A lone tyrosine sits among the largely nonpolar side chains of a helical site on the target, a HEPN domain-containing protein from Pseudomonadota. The binder is a three-helix minibinder of 65 residues.

Target sequence: MADDLLAEKAVVIQRCLERIREKYDNDPAAFLVDQDRQDIAVLNILRACQACIDMGQILIRRRHLGLPKSSRDVFRLLQQAGIIEPDLGANL

Starting binder: MESEEEKLERFRERVRERLRESGISPDQAEEFLSNYSALAKLVEEQGIFSDSVEKALEVAFEIIR

Folding the sequences together gives this model.
């Protein structure tokens, strides 16, 4: 079982999230007026989202869970298959 | 003079615009990031994921909202 690609995506996401935290969390007021910090945060948010989509697509193919019709279907297929736990982000 | 809440909302609008340009809606972004820890757990078998990532997720959700 080749989990190297999935682990690579997980590392990317972790690093992106940590960079967002570094630019925002230590001085939120400075973040709000610092264009350079904001640009870095925007870039890393985009990268993290794309890596999550990529990881989900890899899992769907390897576990033969169907053919997602869009990026939105990715996590729905994973949840329906019981691969990920019920979503705690139901505050959407 | 703009309040901190107004500055943050302006930043959020920038993020939403950049996500849309990349084909990702704000709702999708939040959905993907909220499910990241479950996906990482399945893949990593507990080697990479850490408590600091959970804190970073909270910050990312605050920024995206």
């Amino acid at each position: 079982m080749a989990d190297d690609l999935l682990a690579e995506k997980a590392v990317v996401i972790q690093r992106c999230l940590e960079r967002i935290r570094e630019k925002y969390d230590n001085d939120p007021a400075a973040f709000l007026v610092d264009q350079d910090r904001q640009d870095i945060a925007v870039l890393n948010i985009l990268r993290a989202c794309q890596a999550c989509i990529d990881m989900g697509q890899i899992l769907i193919r390897r576990r033969h869970l169907g053919l997602p019709k869009s990026s939105r279907d990715v996590f729905r297929l994973l949840q329906q298959a019981g691969i990920i736990e019920p979503d705690l982000g139901a505050n959407l | 003079m703009e309040s901190e809440e107004e500055k943050l909302e302006r930043f959020r609008e920038r993020v939403r615009e950049r996500l849309r340009e990349s084909g990702i809606s704000p709702d999708q972004a939040e959905e993907f990031l909220s499910n990241y820890s479950a996906l990482a757990k399945l893949v990593e078998e507990q080697g990479i994921f850490s408590d600091s990532v959970e804190k970073a997720l909270e910050v990312a959700f605050e920024i995206i909202r």

None of these binders has been made or assayed, so every structure and binding effect is a prediction. Each variant carries mutations in the binder and is compared with the parent, the best design up to that point.

What does R14V do in helix 1?

Prediction: It is predicted to weaken binding. The arginine hydrogen-bonds to target Q38 and forms a salt bridge with target D39. Valine can do neither, a likely cause, though the variant cannot be placed reliably.

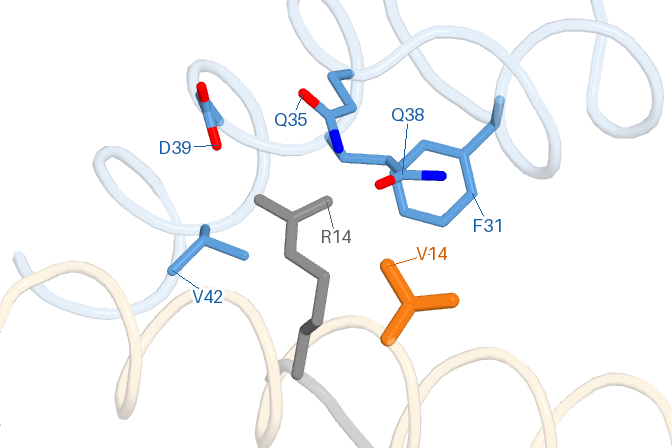
R14V near target Q38 and D39, with the old side chain gray, the new one orange and target residues blue. Each close-up shows one of several predicted models, with close polar atoms joined by dashes; the text goes by what most predictions agree on, which may be fewer bonds.

How does L19A/I24V fare, in helix 1 and the following loop?

Prediction: It is a poorer predicted binder. L19 rests on target L46, while I24 only grazes target C49, Q50 and I53. Trimming both may leave too little nonpolar contact, but the new pose is uncertain and neither mutation is isolated.

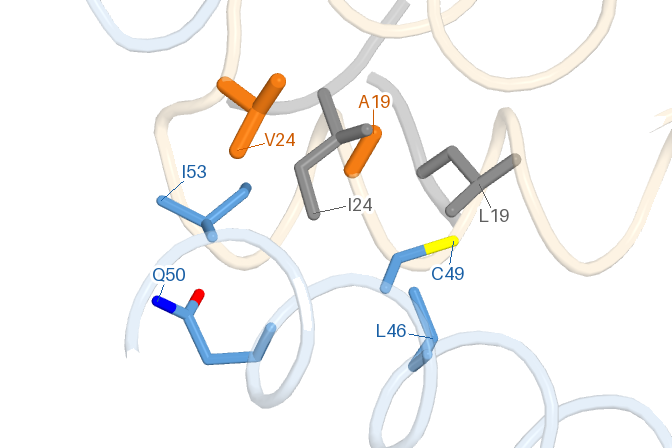
L19A/I24V laid onto the parent's pose, near target L46, C49, Q50 and I53.

What follows from A56D in helix 3?

Prediction: The modelled interaction gets stronger. Like alanine, aspartate lies against target L17 and R21, but it adds a salt bridge with R21. That plausibly outweighs the nearby like charge of target E18 and the loss of binder S52's hydrogen bond to it. This variant becomes the parent.

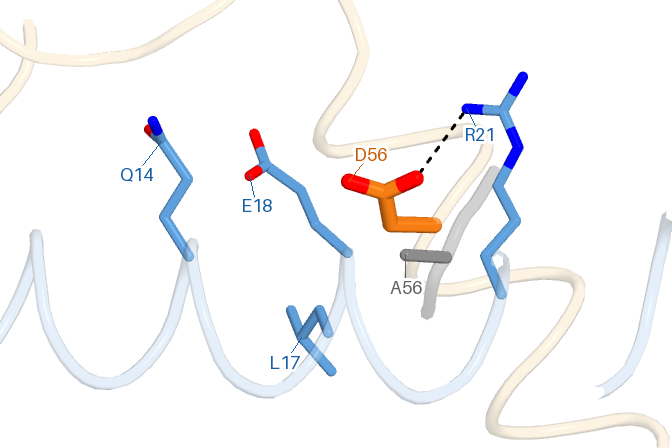
A56D beside target L17, E18 and R21.

What happens with S22A in helix 1?

Prediction: Predicted binding is about unchanged, and the parent stays. Both small side chains merely brush target L46, so the hydroxyl seems to contribute little.

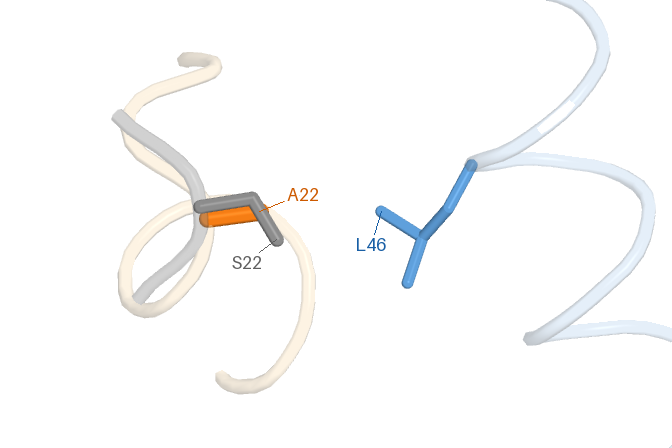
S22A beside target L46.

How does L33Y in helix 2 compare?

Prediction: It comes out behind in the prediction. Leucine sits against target C49, where a bulky ring with a hydroxyl may fit poorly. With no dependable pose for the variant, that remains a guess.

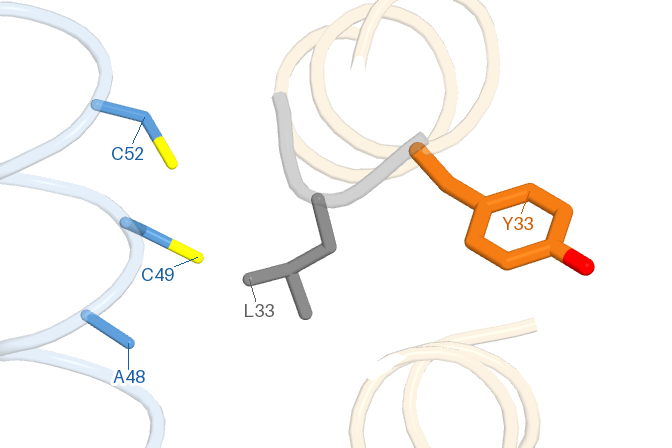
L33Y near target A48, C49 and C52.

What does F49L do in the loop before helix 3?

Prediction: It is computed to be favorable and is carried forward. Phenylalanine leans on target A10, whereas leucine only skims target Q14. Binder Y36 now packs against A10 and binder S50 hydrogen-bonds to Q14, so the smaller residue may let its neighbors settle.

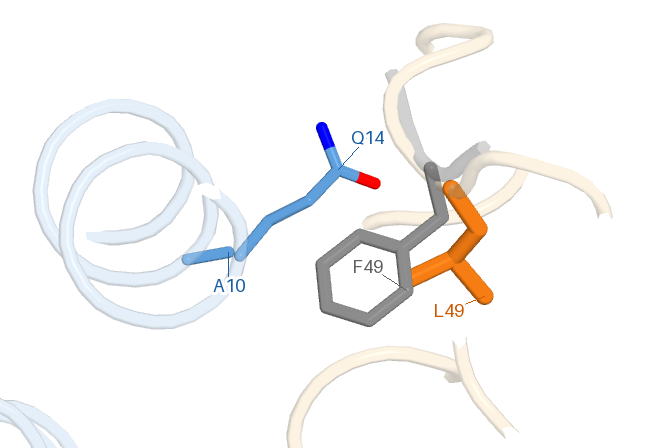
F49L near target A10 and Q14.

What is the effect of F32R in helix 2?

Prediction: It is predicted to weaken binding greatly. The ring nestles among target C49, C52, I53 and F75. Arginine reaches all but C52, yet probably pays heavily for bringing a charge into nonpolar surroundings.

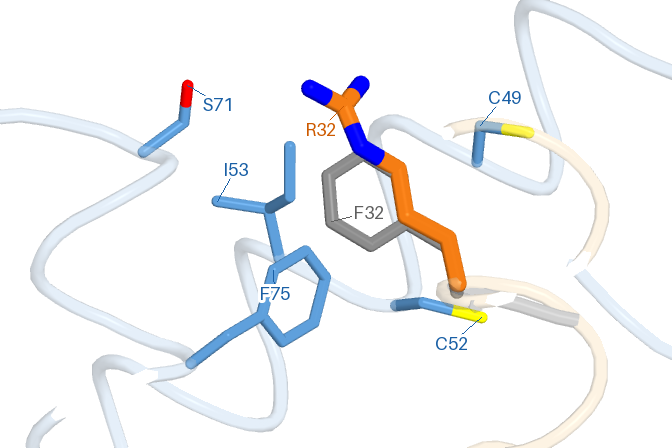
F32R among target C49, C52, I53, S71 and F75.

And L33M, also in helix 2?

Prediction: The modelled interaction gets weaker. In this parent, leucine lightly touches target L17, A48, C49 and C52, while methionine holds no lasting contact. Binder Y36 and L39 also lose packing on target A10 and M55, hinting that leucine's shape helps seat the helix.

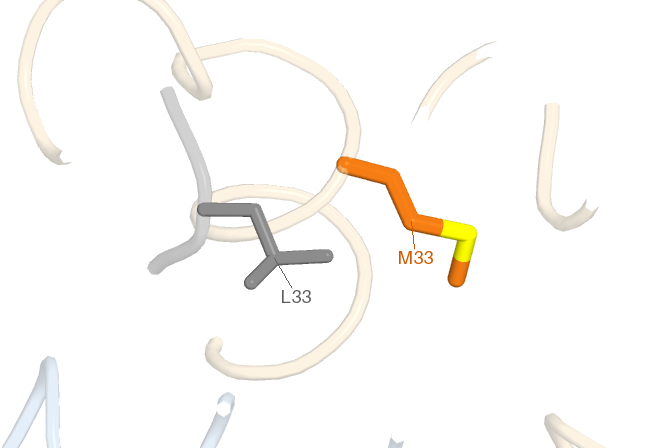
L33M with the old binder laid onto the new pose, and no target residue near enough to draw.

How does R18V fare in helix 1?

Prediction: It comes out level and is not kept. Arginine packs against target V42 and L46, valine against V42 alone. New contacts from binder F11 to target I45 and binder L19 to target C49 may compensate.

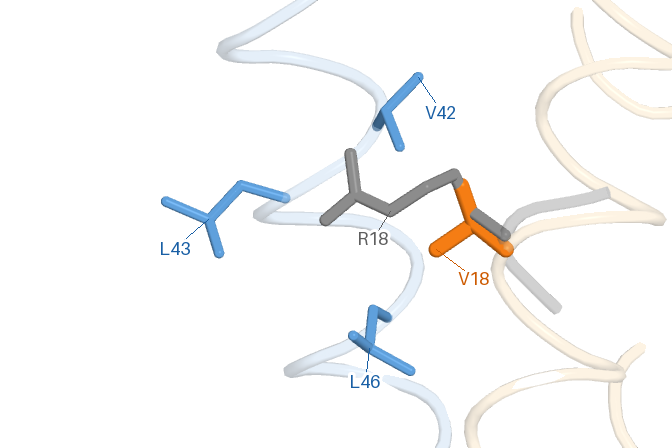
R18V near target V42, L43 and L46.

What about F11L/L39V, in helices 1 and 2?

Prediction: The pair is computed to be unfavorable. Position 11 keeps target F31 and Q38 but loses V42, and position 39 keeps target M55 but loses F75. Either shortened side chain could be responsible.

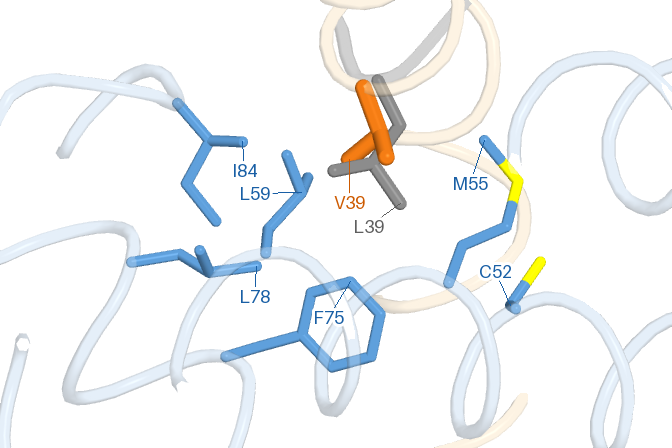
L39V among target C52, M55, L59 and F75.

What follows from F32K in helix 2?

Prediction: This is a far poorer predicted binder. Like arginine, lysine retains target C49, I53 and F75 but drops C52. Again, a flexible charged chain seems a poor substitute for a ring in this hydrophobic patch.

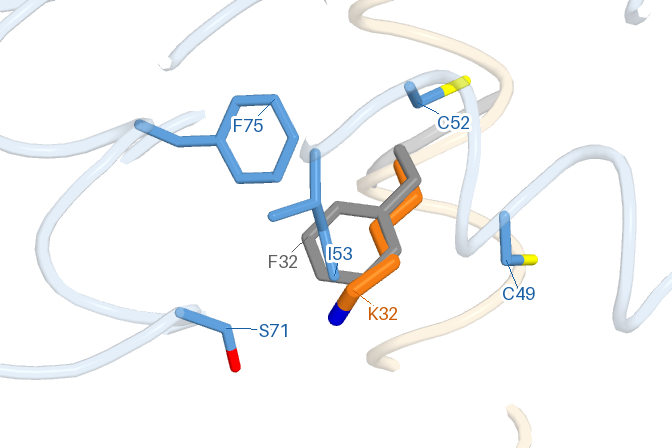
F32K among target C49, C52, I53, S71 and F75.

How does E31K in helix 2 compare?

Prediction: Modelled binding hardly shifts, so the parent stands. Glutamate has only glancing contact with target F75 and L88, and lysine lies against F75. Neither forms a salt bridge here, which may explain why reversing the charge matters little.

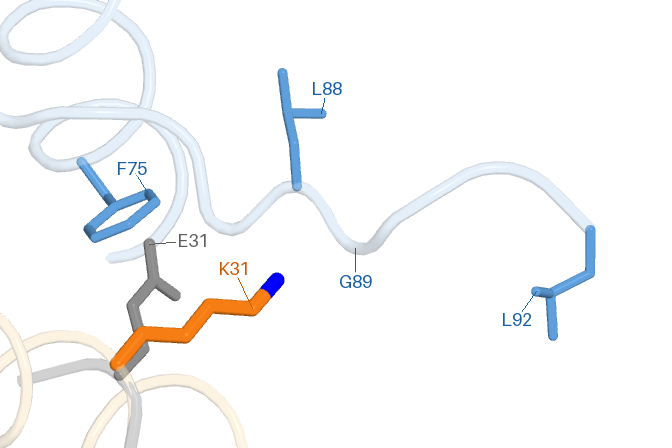
E31K near target F75 and L88.

What does F11S/Q28E do, in helices 1 and 2?

Prediction: It comes out ahead in the prediction and becomes the parent. Position 11 trades target F31, Q38 and V42 for L32, while binder R18 gains a salt bridge with target D39. Position 28 stays against target R72, whose charge should suit glutamate. Removing the ring may let helix 1 reseat, but the credit cannot be divided between the mutations.

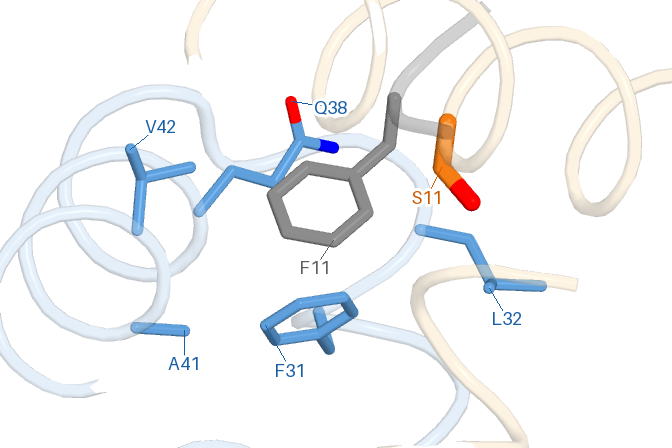
F11S near target F31, L32, Q38 and V42.

What happens with R14W/L49M, in helix 1 and the loop before helix 3?

Prediction: The modelled interaction gets much weaker. Tryptophan lies against target Q38 and D39 without arginine's hydrogen bond or salt bridge. Methionine keeps target A10 and adds Q14. The lost polar bonds are a plausible cause, in line with R14V, though L49M may contribute.

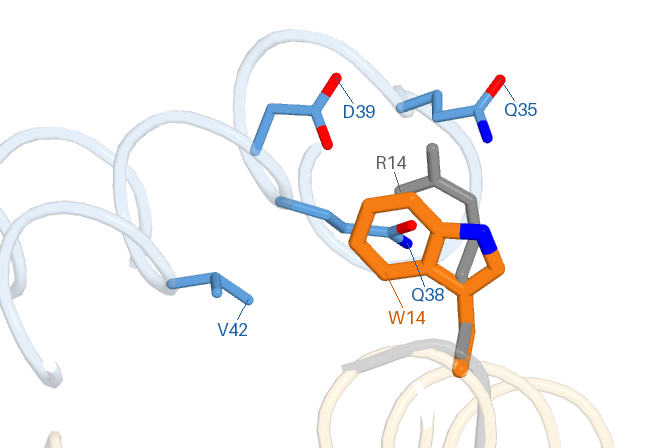
R14W near target Q35, Q38, D39 and V42.

What is the effect of Y36F in helix 2?

Prediction: It is computed to be roughly neutral and is not adopted. The hydrogen bond to the backbone of target A10 disappears, but the ring still contacts target A10, I13, L17 and C52. Packing appears to matter more than the hydroxyl.

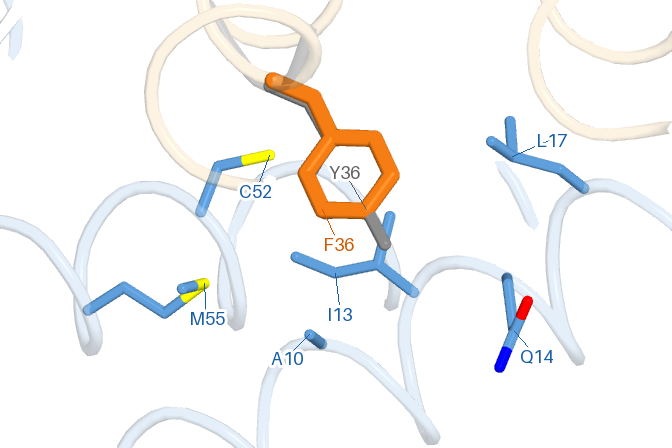
Y36F among target A10, I13, L17 and C52.

How does L33A/V43I fare in helix 2?

Prediction: It falls far behind in the prediction. Alanine gives up leucine's contact with target C49, and position 43 moves from target L6 to M55. Binder Y36 also loses its hydrogen bond to the target backbone. The result fits a preference for leucine at 33, but V43I may share the blame.

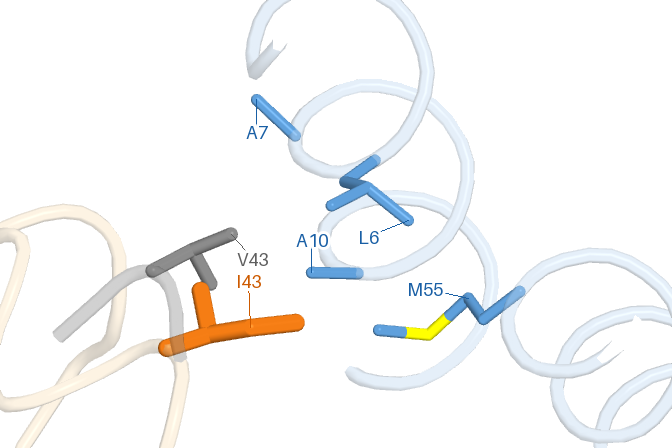
V43I near target L6, A7, A10 and M55.

And N35M in the same helix?

Prediction: It is predicted to weaken binding. Asparagine touches target F75 and hydrogen-bonds to target Q79. Methionine gives up that bond and reaches target C52, V74, F75 and L78, while binder F32 loses F75. The longer chain may compete with the ring for space.

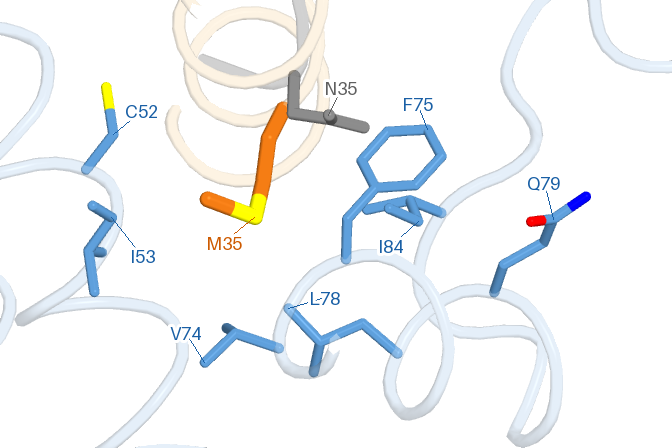
N35M near target C52, V74, F75, L78 and Q79.

What does E28F/F32W do in helix 2?

Prediction: It is a poorer predicted binder. F28 keeps target R72 and adds I53 and S71, but offers no complementary charge. W32 keeps target I53 and F75 while exchanging C49, S71 and R72 for C52, V74 and L78. Binder L39 loses target M55 and F75, so the added bulk may disturb the helix, though neither mutation is tested alone.

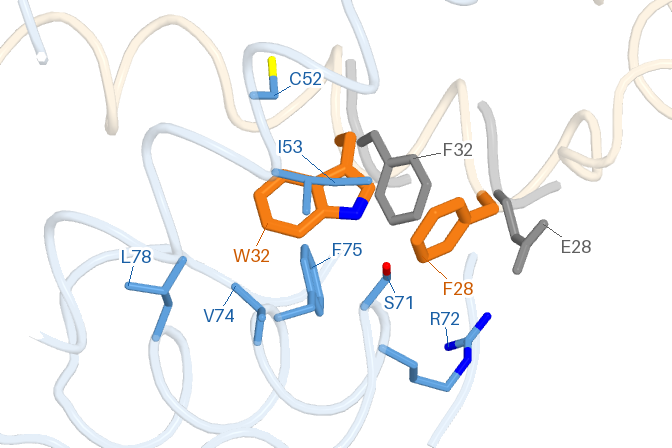
E28F/F32W near target I53, S71, R72, F75 and L78.

The best design overall carries F11S/Q28E/F49L/A56D. It is a far better predicted binder than the start, and its interface is modelled with confidence.

Final binder: MESEEEKLERSRERVRERLRESGISPDEAEEFLSNYSALAKLVEEQGILSDSVEKDLEVAFEIIR

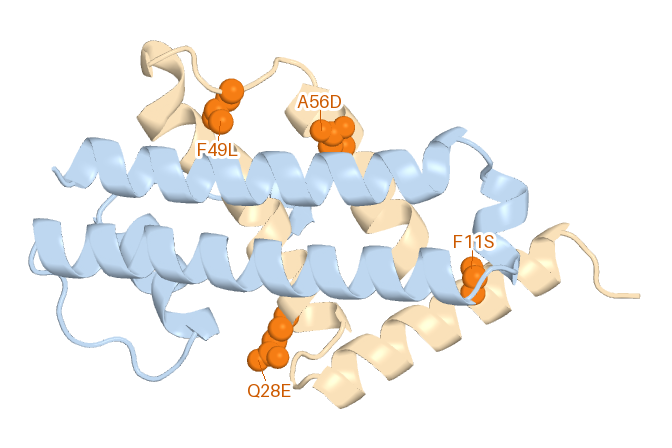
The final complex, with the target pale blue, the binder pale orange and side chains that differ from the start as orange spheres.

The predictions favor a nonpolar core on binder helix 2. They call for phenylalanine at 32 against target C49, I53 and F75, leucine at 33 beside target C49, and a tyrosine or phenylalanine ring at 36 against target I13, L17 and C52. Binder L19 and L39 extend the packing to target L46 and M55, although their replacements appear only in pairs.

Around that core, the predictions favor polar partners: arginine at 14 for target Q38 and D39, asparagine at 35 for target Q79, and aspartate at 56 for target R21. Leucine is preferred to phenylalanine at 49, and serine at 11 with glutamate at 28 is favored as a pair. Positions 18, 22 and 31 tolerate the changes tried, though these predate the salt bridges that binder R18 and E31 make with target D39 and R72 in the final design.

Above all, the predictions argue against a positive charge at 32. They also disfavor replacing R14 or L33, and adding hydrophobic bulk to helix 2 at the cost of its existing packing and polar contacts.